# Worked trials: a minibinder against a LytTR family DNA-binding domain

The target is a LytTR family transcriptional regulator DNA-binding domain-containing protein from Pseudomonas.

Target sequence: MKRTTVKALYRGKPVVWPVEQITHFQHADKYTVAHHIDGRELRLTDTIKVLADEFCRQFLLVNRGVLVARARIRQVMHAPERIEGAVYLEGVDNPLPCSRSRMPVVKDFLRCSA

Starting binder sequence: GLLARLADPRDRAVWRRMNRRATDRVFPGVAREPSLAPVDRAFREVLREFAGEPSPAVERVFRAQKRQMREFFRRFFARARAAQ

All structures and effects below were obtained by computation, not by experiment, so whether any of these designs really binds is unknown.

1. Trial 1. The parent, meaning the best design so far, is here the starting design. Phe72 of the binder lies on helix 3. What happens when F72V replaces its aromatic ring with a small branched side chain?

Result: The substitution is predicted to impair binding, and the parent stays. In the parent, Phe72 rests against Ala86 and Pro95 of the target. With Val72 the model gives no reliable placement, so no new contacts can be read. A likely reason is that valine is too small to cover the same nonpolar surface.

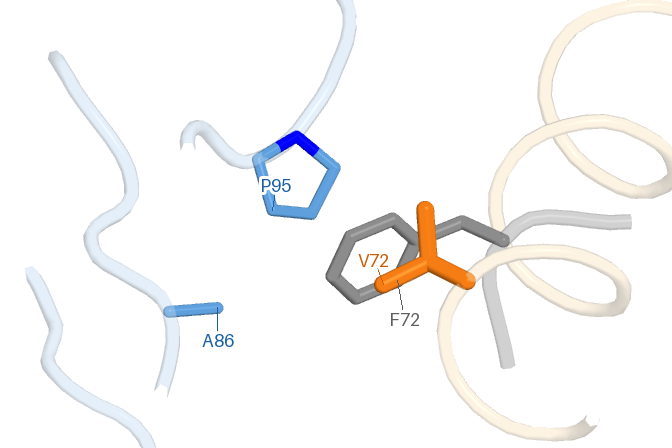
Close-up of F72V, with the old side chain in gray, the new one in orange and target residues Ala86 and Pro95 in blue. Only one of the repeated predictions is pictured each time, with dashes for its possible hydrogen bonds; the text counts only contacts that most of the models share.

2. Trial 2. Val61 is also on helix 3 of the binder. What does V61A do, trimming one small nonpolar side chain to a smaller one?

Result: The predicted effect is negative, and the parent is kept. Val61 has no lasting contact with the target, and the position of Ala61 is not predicted reliably. The contacts therefore do not explain the loss.

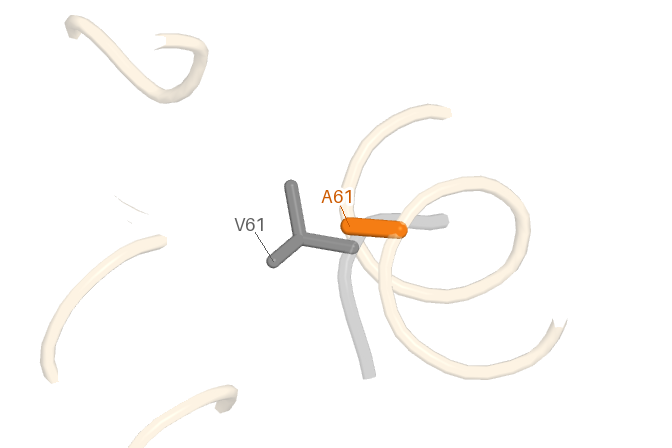
Close-up of V61A, where no target residue is close enough to be drawn.

3. Trial 3. Two helix 3 residues of the binder change together in F73A/A82E. One substitution removes an aromatic ring and the other adds a negative charge. How does the pair fare?

Result: The pair is predicted to destabilize the complex, so the parent does not change. Phe73 touches target Met77 in the parent, while Ala82 has no stable partner. Neither new side chain is placed with confidence. Losing the ring at 73 may contribute, but this trial cannot divide the effect between the two substitutions.

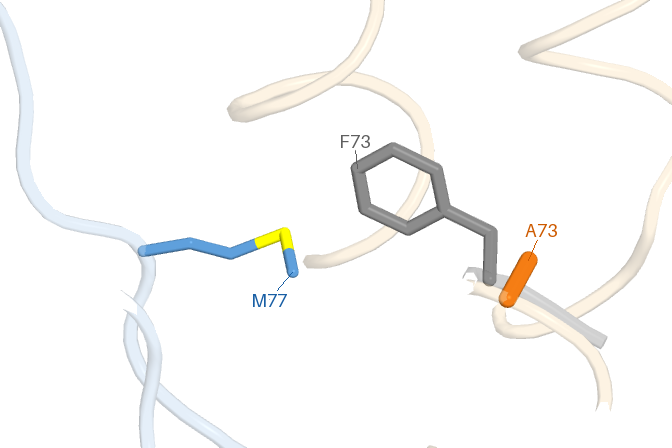
Close-up of F73A, with target residue Met77 drawn.

4. Trial 4. Arg12 sits on helix 1 of the binder. What follows from R12N, which exchanges a long, positively charged side chain for a short, neutral, polar one?

Result: Binding is predicted to be impaired, and the parent carries on unchanged. Arg12 makes only marginal contact with target Asp38, and the model is unsure where Asn12 goes. Removing a positive charge near an acidic residue is a plausible cause, though so slight a contact leaves this uncertain.

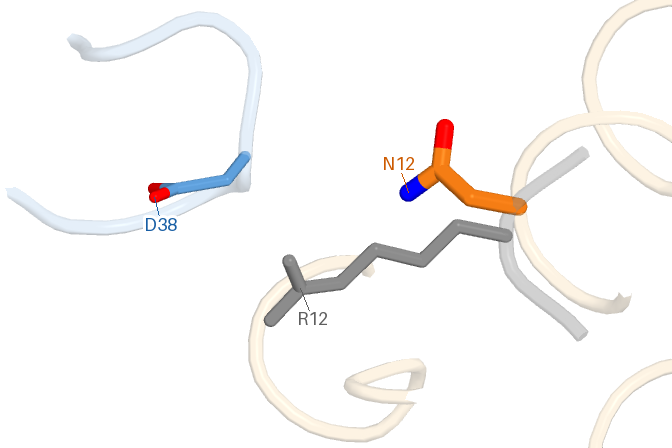
Close-up of R12N, with target residue Asp38 drawn.

5. Trial 5. Phe76 is on helix 3 of the binder. Does F76H, which swaps a nonpolar ring for a smaller polar one, change the prediction?

Result: The substitution is predicted to leave binding about the same, and the parent is retained. Phe76 lies against Met77, Ala79 and Pro80 of the target. His76 keeps Met77, gives up the other two, and gains Ile83 and a side-chain hydrogen bond to the backbone of Glu84. Binder Ala80 also comes to touch target Ile83. The new polar contact may roughly offset the lost nonpolar ones.

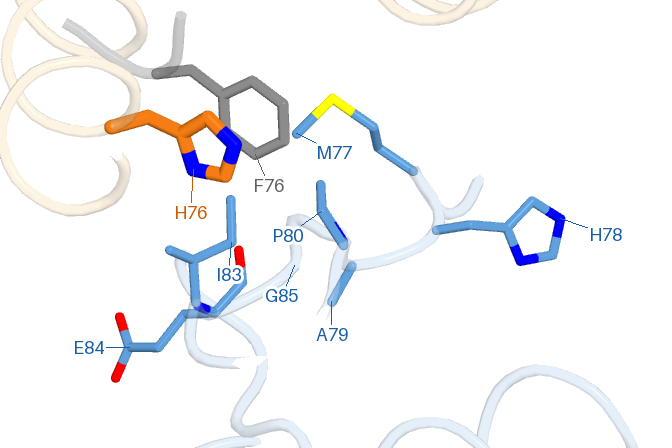
Close-up of F76H, with target residues Met77, His78, Ala79, Pro80, Ile83, Glu84 and Gly85 drawn.

6. Trial 6. Position 72 on helix 3 of the binder is revisited with F72L. Leucine is larger than valine but, unlike phenylalanine, has no ring. Is that enough?

Result: No; the predicted effect is negative, and the parent remains. Phe72 covers Ala86 and Pro95 of the target, whereas Leu72 has no dependable modelled position. Together with F72V, this suggests that nonpolar character alone does not suffice here and that the aromatic ring matters.

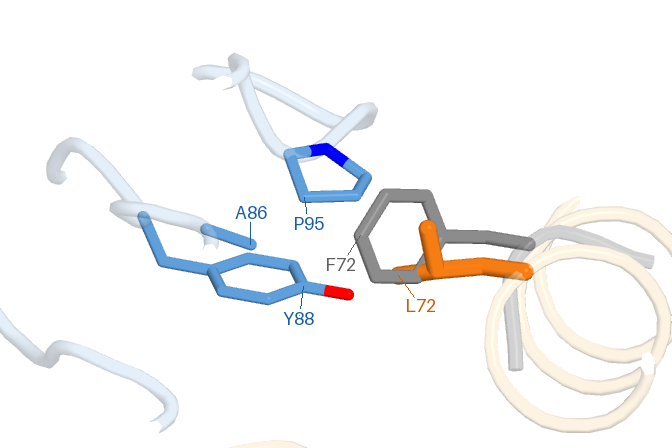
Close-up of F72L, with target residues Ala86, Tyr88 and Pro95 drawn.

7. Trial 7. Position 76 on helix 3 of the binder is now given a larger aromatic side chain that also carries a polar N-H group. What is the effect of F76W?

Result: The substitution is predicted to improve binding, and the design with Trp76 becomes the new parent. Phe76 touches Met77, Ala79 and Pro80 of the target. Trp76 holds Met77 and Pro80, exchanges Ala79 for Ile83, and adds a side-chain hydrogen bond to the backbone of Glu84. Elsewhere, binder Gly1 and Ala4 gain backbone hydrogen bonds to target Glu41 and Asp38, and binder Phe27 reaches Val76. Tryptophan probably suits the site because it joins a broad nonpolar surface to a polar group.

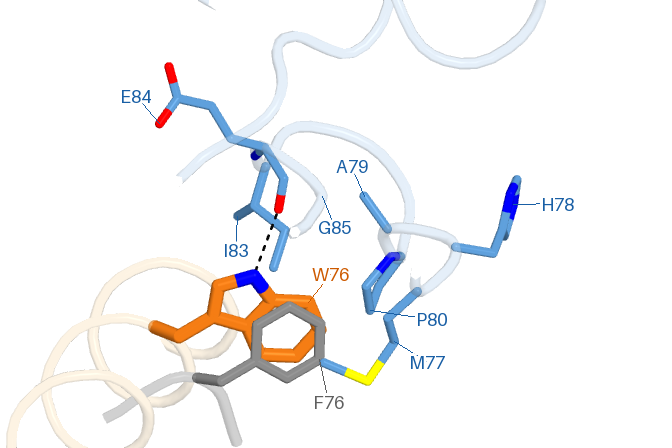
Close-up of F76W, with target residues Met77, His78, Ala79, Pro80, Ile83, Glu84 and Gly85 drawn.

8. Trial 8. Phe27 is on helix 1 of the binder. Does the same kind of enlargement, F27W, have the same effect here?

Result: It does not: F27W is predicted to destabilize the complex, and the parent with Trp76 stands. Both Phe27 and Trp27 touch Gln75, Val76, Met77, Ala86, Val87, Tyr88 and Pro95 of the target. The one listed loss is the backbone hydrogen bond between binder Ala4 and target Asp38. The contacts explain little, though the larger ring may fit less comfortably among so many neighbors.

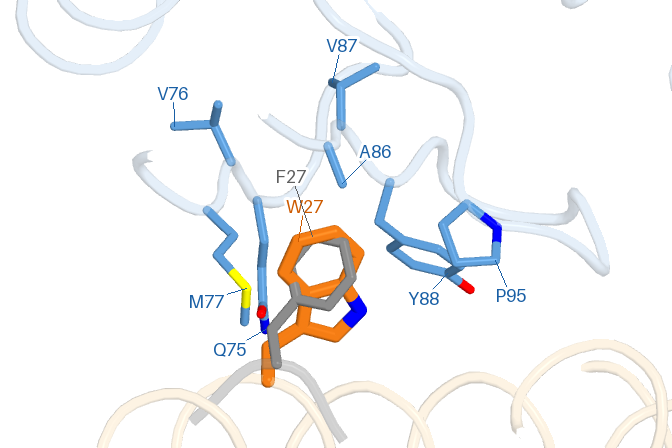
Close-up of F27W, with target residues Gln75, Val76, Met77, Ala86, Val87, Tyr88 and Pro95 drawn.

9. Trial 9. Trp15 is on helix 1 of the binder. What does W15Y do, keeping an aromatic ring but making it smaller and adding a hydroxyl group?

Result: Predicted binding is essentially unchanged, and the parent is not replaced. Trp15 lies against Gly91 and Asp93 of the target; Tyr15 loses Gly91 but adds a hydrogen bond to Asp93. Binder Arg16 and Thr23 gain hydrogen bonds to the backbone of target Ile37 and to target Arg74. Against this, binder Gly1 and Ala4 lose backbone hydrogen bonds to target Glu41 and Asp38, and binder Leu2 leaves Asp93. These gains and losses may nearly cancel.

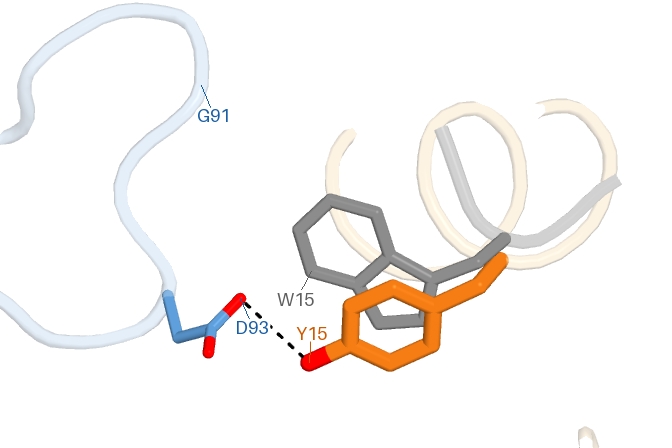
Close-up of W15Y, with target residues Gly91 and Asp93 drawn.

10. Trial 10. The same helix 1 position of the binder is tested without any ring, in W15L. Can a purely aliphatic side chain stand in?

Result: The predicted effect is negative, so the parent is unchanged. Trp15 contacts Gly91 and Asp93 of the target, but the model cannot place Leu15 with confidence. Since tyrosine was tolerated in the same parent, the loss of aromatic character is a reasonable explanation.

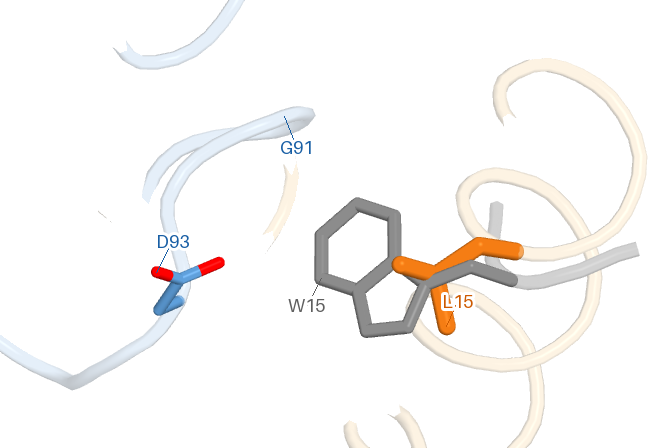
Close-up of W15L, with target residues Gly91 and Asp93 drawn.

11. Trial 11. Val30 is on helix 1 of the binder. What comes of V30M, which puts a longer, flexible nonpolar side chain in its place?

Result: The complex is predicted to be stabilized, and the design with Met30 is the next parent. Valine and methionine both touch target Met77, so the direct partner is the same. Around them, binder Phe72 gains Pro97 and Trp76 gains Ala79, while Phe73 trades Met77 for Pro95 and Phe27 loses Val87 and Pro95. The longer side chain may simply fill more nonpolar space beside Met77.

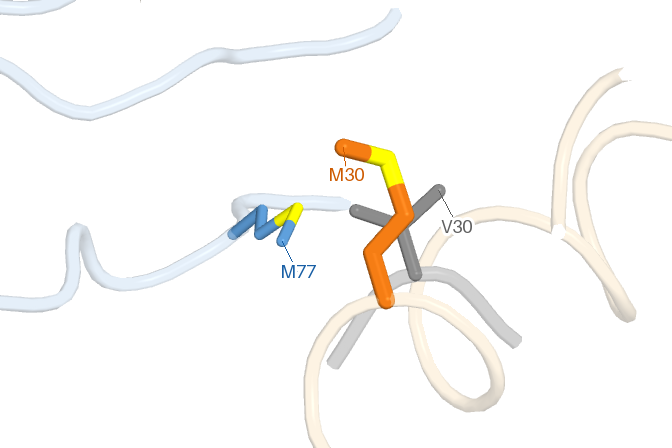
Close-up of V30M, with target residue Met77 drawn.

12. Trial 12. Arg79 is on helix 3 of the binder. What is the consequence of R79V, which removes a positive charge and leaves a compact nonpolar side chain?

Result: The predicted effect is strongly positive, and the design with Val79 takes over as parent. Arg79 forms a salt bridge with target Glu84; Val79 gives that up and only grazes Ile83. Binder Asn19 also loses its hydrogen bond to target Tyr88. In return, binder Met69 gains Tyr88, and Phe73 and Trp76 both gain Ala86. A nonpolar residue may suit the surroundings of Ile83 better than a charged one, but the contacts only partly account for so large a gain.

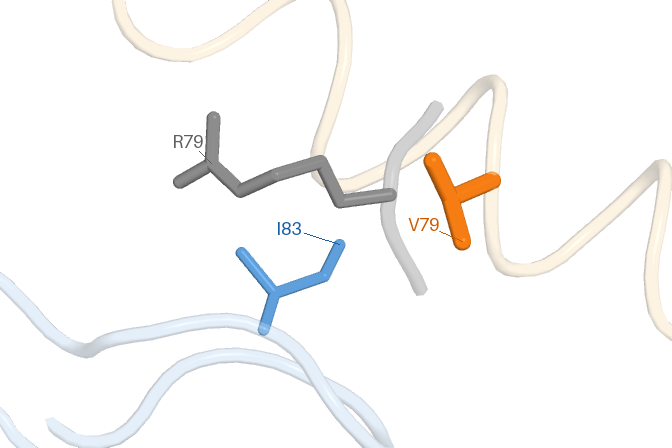
Close-up of R79V, with the old binder laid onto the new pose and target residue Ile83 drawn.

13. Trial 13. W15Y is tried again on helix 1 of the binder, now in a parent that carries Met30, Trp76 and Val79. Is the answer the same as before?

Result: This time the substitution is predicted to impair binding severely, and the parent is kept. Trp15 touches Gly91, Val92 and Asp93 of the target; Tyr15 holds only Asp93, with an added hydrogen bond. Binder Arg16, Arg20 and Asp24 gain contacts with target Ile37, Arg74 and Gln75. However, binder Leu2 leaves Asp93, Thr23 loses its backbone hydrogen bond to Gln75, and Gln68 loses its hydrogen bond to Asp93. In this parent, the smaller ring seems unable to replace tryptophan's coverage.

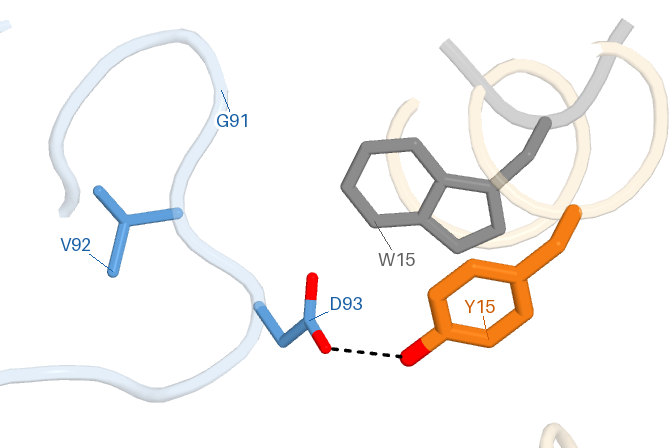
Close-up of W15Y in the later parent, with target residues Gly91, Val92 and Asp93 drawn.

14. Trial 14. Two positions of the binder change at once in L3H/T23F. Residue 3, in the loop before helix 1, becomes polar and aromatic, and residue 23, on helix 1, becomes a large nonpolar ring. What does the pair do?

Result: The pair is predicted to improve binding, and the design with both substitutions becomes the parent. Leu3 touches only target Asp38. His3 contacts Asp38, Gly39 and Asp93, and its side chain hydrogen-bonds to the backbone of Ile37, Gly39 and Gly91. Position 23 keeps its backbone hydrogen bond to Gln75 and its contact with Tyr88, while Phe23 adds Asp93, Asn94 and Pro95. Binder Leu2 and Met69 lose contacts with Asp93 and Tyr88. Both new side chains make more contacts, but their shares of the gain cannot be separated.

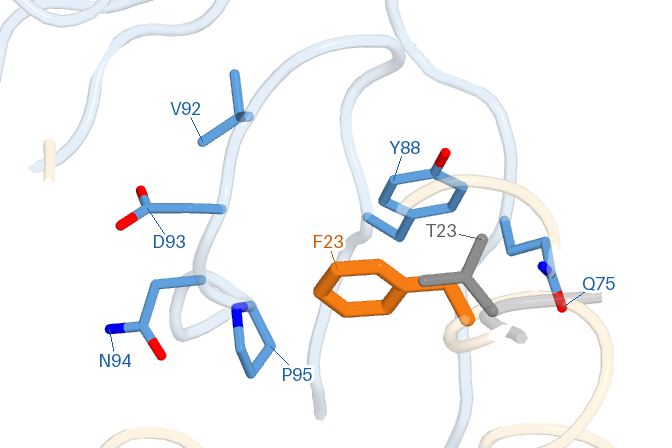
Close-up of T23F, with target residues Gln75, Tyr88, Val92, Asp93, Asn94 and Pro95 drawn.

15. Trial 15. F73A is now tested alone on helix 3 of the binder. How much depends on this one ring?

Result: Binding is predicted to be impaired by a large margin, and the parent stays. Phe73 lies against Ala86 and Pro95 of the target, while Ala73 has no lasting contact. Binder His3, Pro34 and Phe72 also lose contacts with target Asp93, Pro80 and Leu96. The small methyl group probably leaves nonpolar surface uncovered.

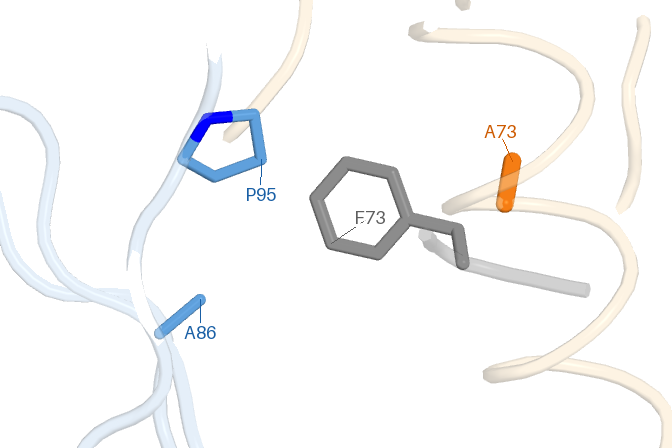
Close-up of F73A in the later parent, with target residues Ala86 and Pro95 drawn.

16. Trial 16. D24L/F72Q makes helix 1 of the binder less polar at residue 24 and helix 3 more polar at residue 72. What is the combined effect?

Result: The complex is predicted to be destabilized, and the parent is unchanged. Asp24 has a salt bridge with target Arg74 and a hydrogen bond to Gln75; Leu24 only brushes Gln75. Phe72 covers Ala86, Pro95, Leu96 and Pro97, of which Gln72 keeps a slight touch on Pro95. A few new contacts by binder Trp15, Phe73 and Trp76 do not prevent the decline. Both sites lose well-matched chemistry, but the pair does not show which loss matters more.

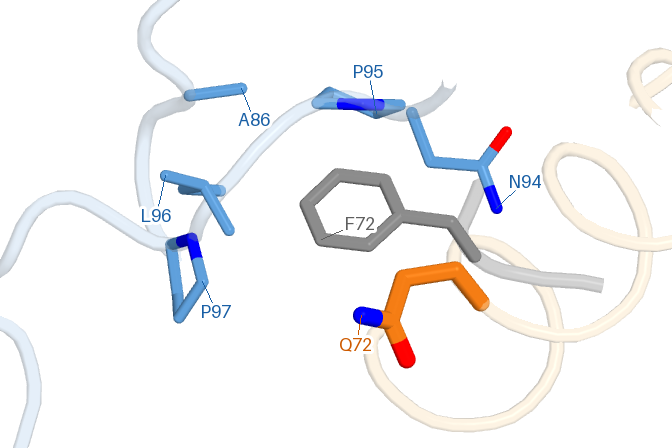
Close-up of F72Q, with target residues Ala86, Asn94, Pro95, Leu96 and Pro97 drawn.

17. Trial 17. Can F73M, on helix 3 of the binder, preserve the interface with a long nonpolar side chain that lacks a ring?

Result: The predicted effect is negative, and the parent carries on. Phe73 touches Ala86 and Pro95 of the target, but Met73 turns to Met77 instead. Binder Arg12 gains contact with Asp38, including a hydrogen bond to its backbone. Meanwhile, binder Arg75 loses its salt bridge with Glu84, and Trp76 loses Pro80 and Ala86. Methionine's bulk apparently does not replace the aromatic ring.

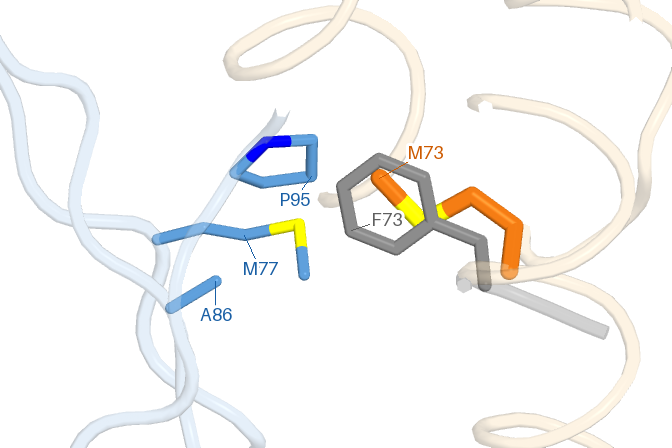
Close-up of F73M, with target residues Met77, Ala86 and Pro95 drawn.

18. Trial 18. M69F/F73R adds a ring at one helix 3 position of the binder and puts a positive charge in place of a ring at another. Does the exchange work?

Result: The pair is predicted to destabilize the complex greatly, and the parent is retained. Met69 touches target Pro95, and Phe73 touches Ala86 and Pro95. Neither Phe69 nor Arg73 has a trustworthy modelled position. A charge facing this nonpolar patch is a likely problem, although the effect of M69F alone remains unknown.

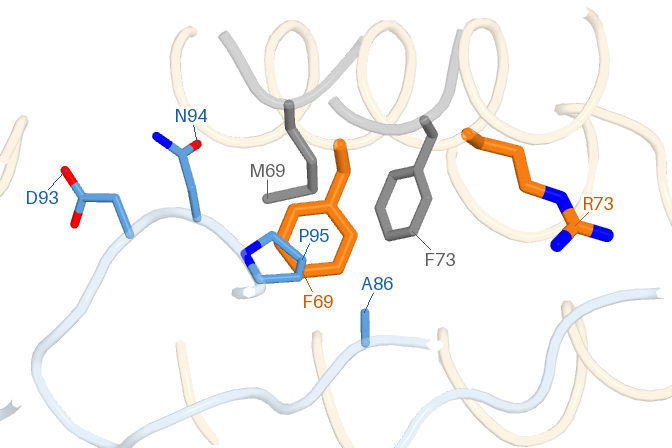
Close-up of M69F/F73R, with target residues Ala86, Asp93, Asn94 and Pro95 drawn.

19. Trial 19. Ala4 is in the loop before helix 1 of the binder. What does A4L do, enlarging a very small side chain?

Result: The predicted effect is strongly negative, and the parent is not replaced. Ala4 sits against target Gly39, whereas Leu4 cannot be placed reliably. The larger side chain may not fit where the loop runs close to the target.

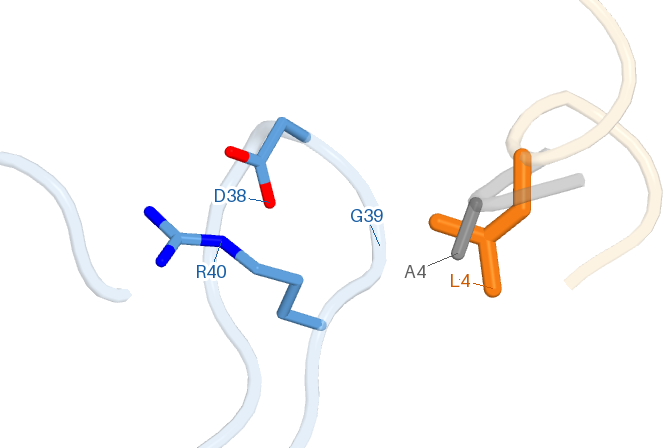
Close-up of A4L, with target residues Asp38, Gly39 and Arg40 drawn.

The overall best is therefore the parent that emerged from trial 14. It carries L3H/T23F/V30M/F76W/R79V and is predicted to bind far better than the starting design.

Final binder sequence: GLHARLADPRDRAVWRRMNRRAFDRVFPGMAREPSLAPVDRAFREVLREFAGEPSPAVERVFRAQKRQMREFFRRWFAVARAAQ

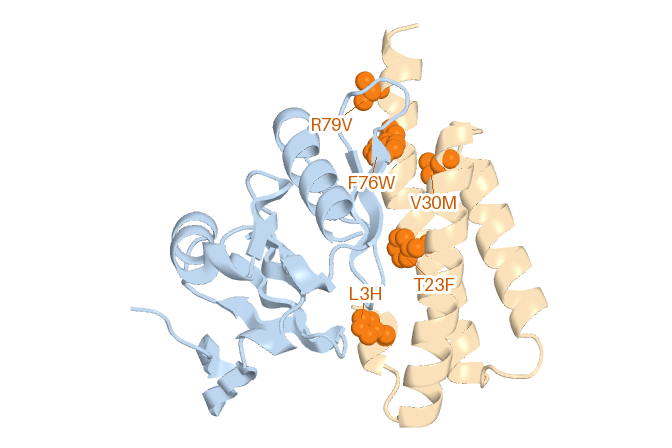
The whole final complex, with the target in pale blue, the binder in pale orange and the side chains that differ from the start as orange spheres.

What this target wants from a binder

The predictions favor an aromatic, largely nonpolar face on helix 3. Phenylalanine is preferred at binder positions 72 and 73, facing target Ala86 and Pro95: valine and leucine fail at 72, and alanine and methionine fail at 73. Tryptophan is best at 76, where histidine only matches phenylalanine. Valine is strongly favored over arginine at 79, even though a salt bridge is lost.

On helix 1, the predictions favor phenylalanine over tryptophan at 27 and methionine over valine at 30. Tryptophan is the safest choice at 15, since tyrosine is neutral in one parent and very harmful in another. Arginine is preferred to asparagine at 12. In the loop, alanine at 4 should stay small.

Histidine at 3 and phenylalanine at 23 are favored as a pair, with their separate merits unresolved. Asp24 has suitable partners in target Arg74 and Gln75, but its replacement was tested only alongside a change at 72. Val61 is also best left alone, for reasons the contacts do not show.

The main things to avoid are losing rings from the helix 3 face, adding bulk at positions 4 or 27, and assuming that a substitution neutral in one parent will be neutral in the next.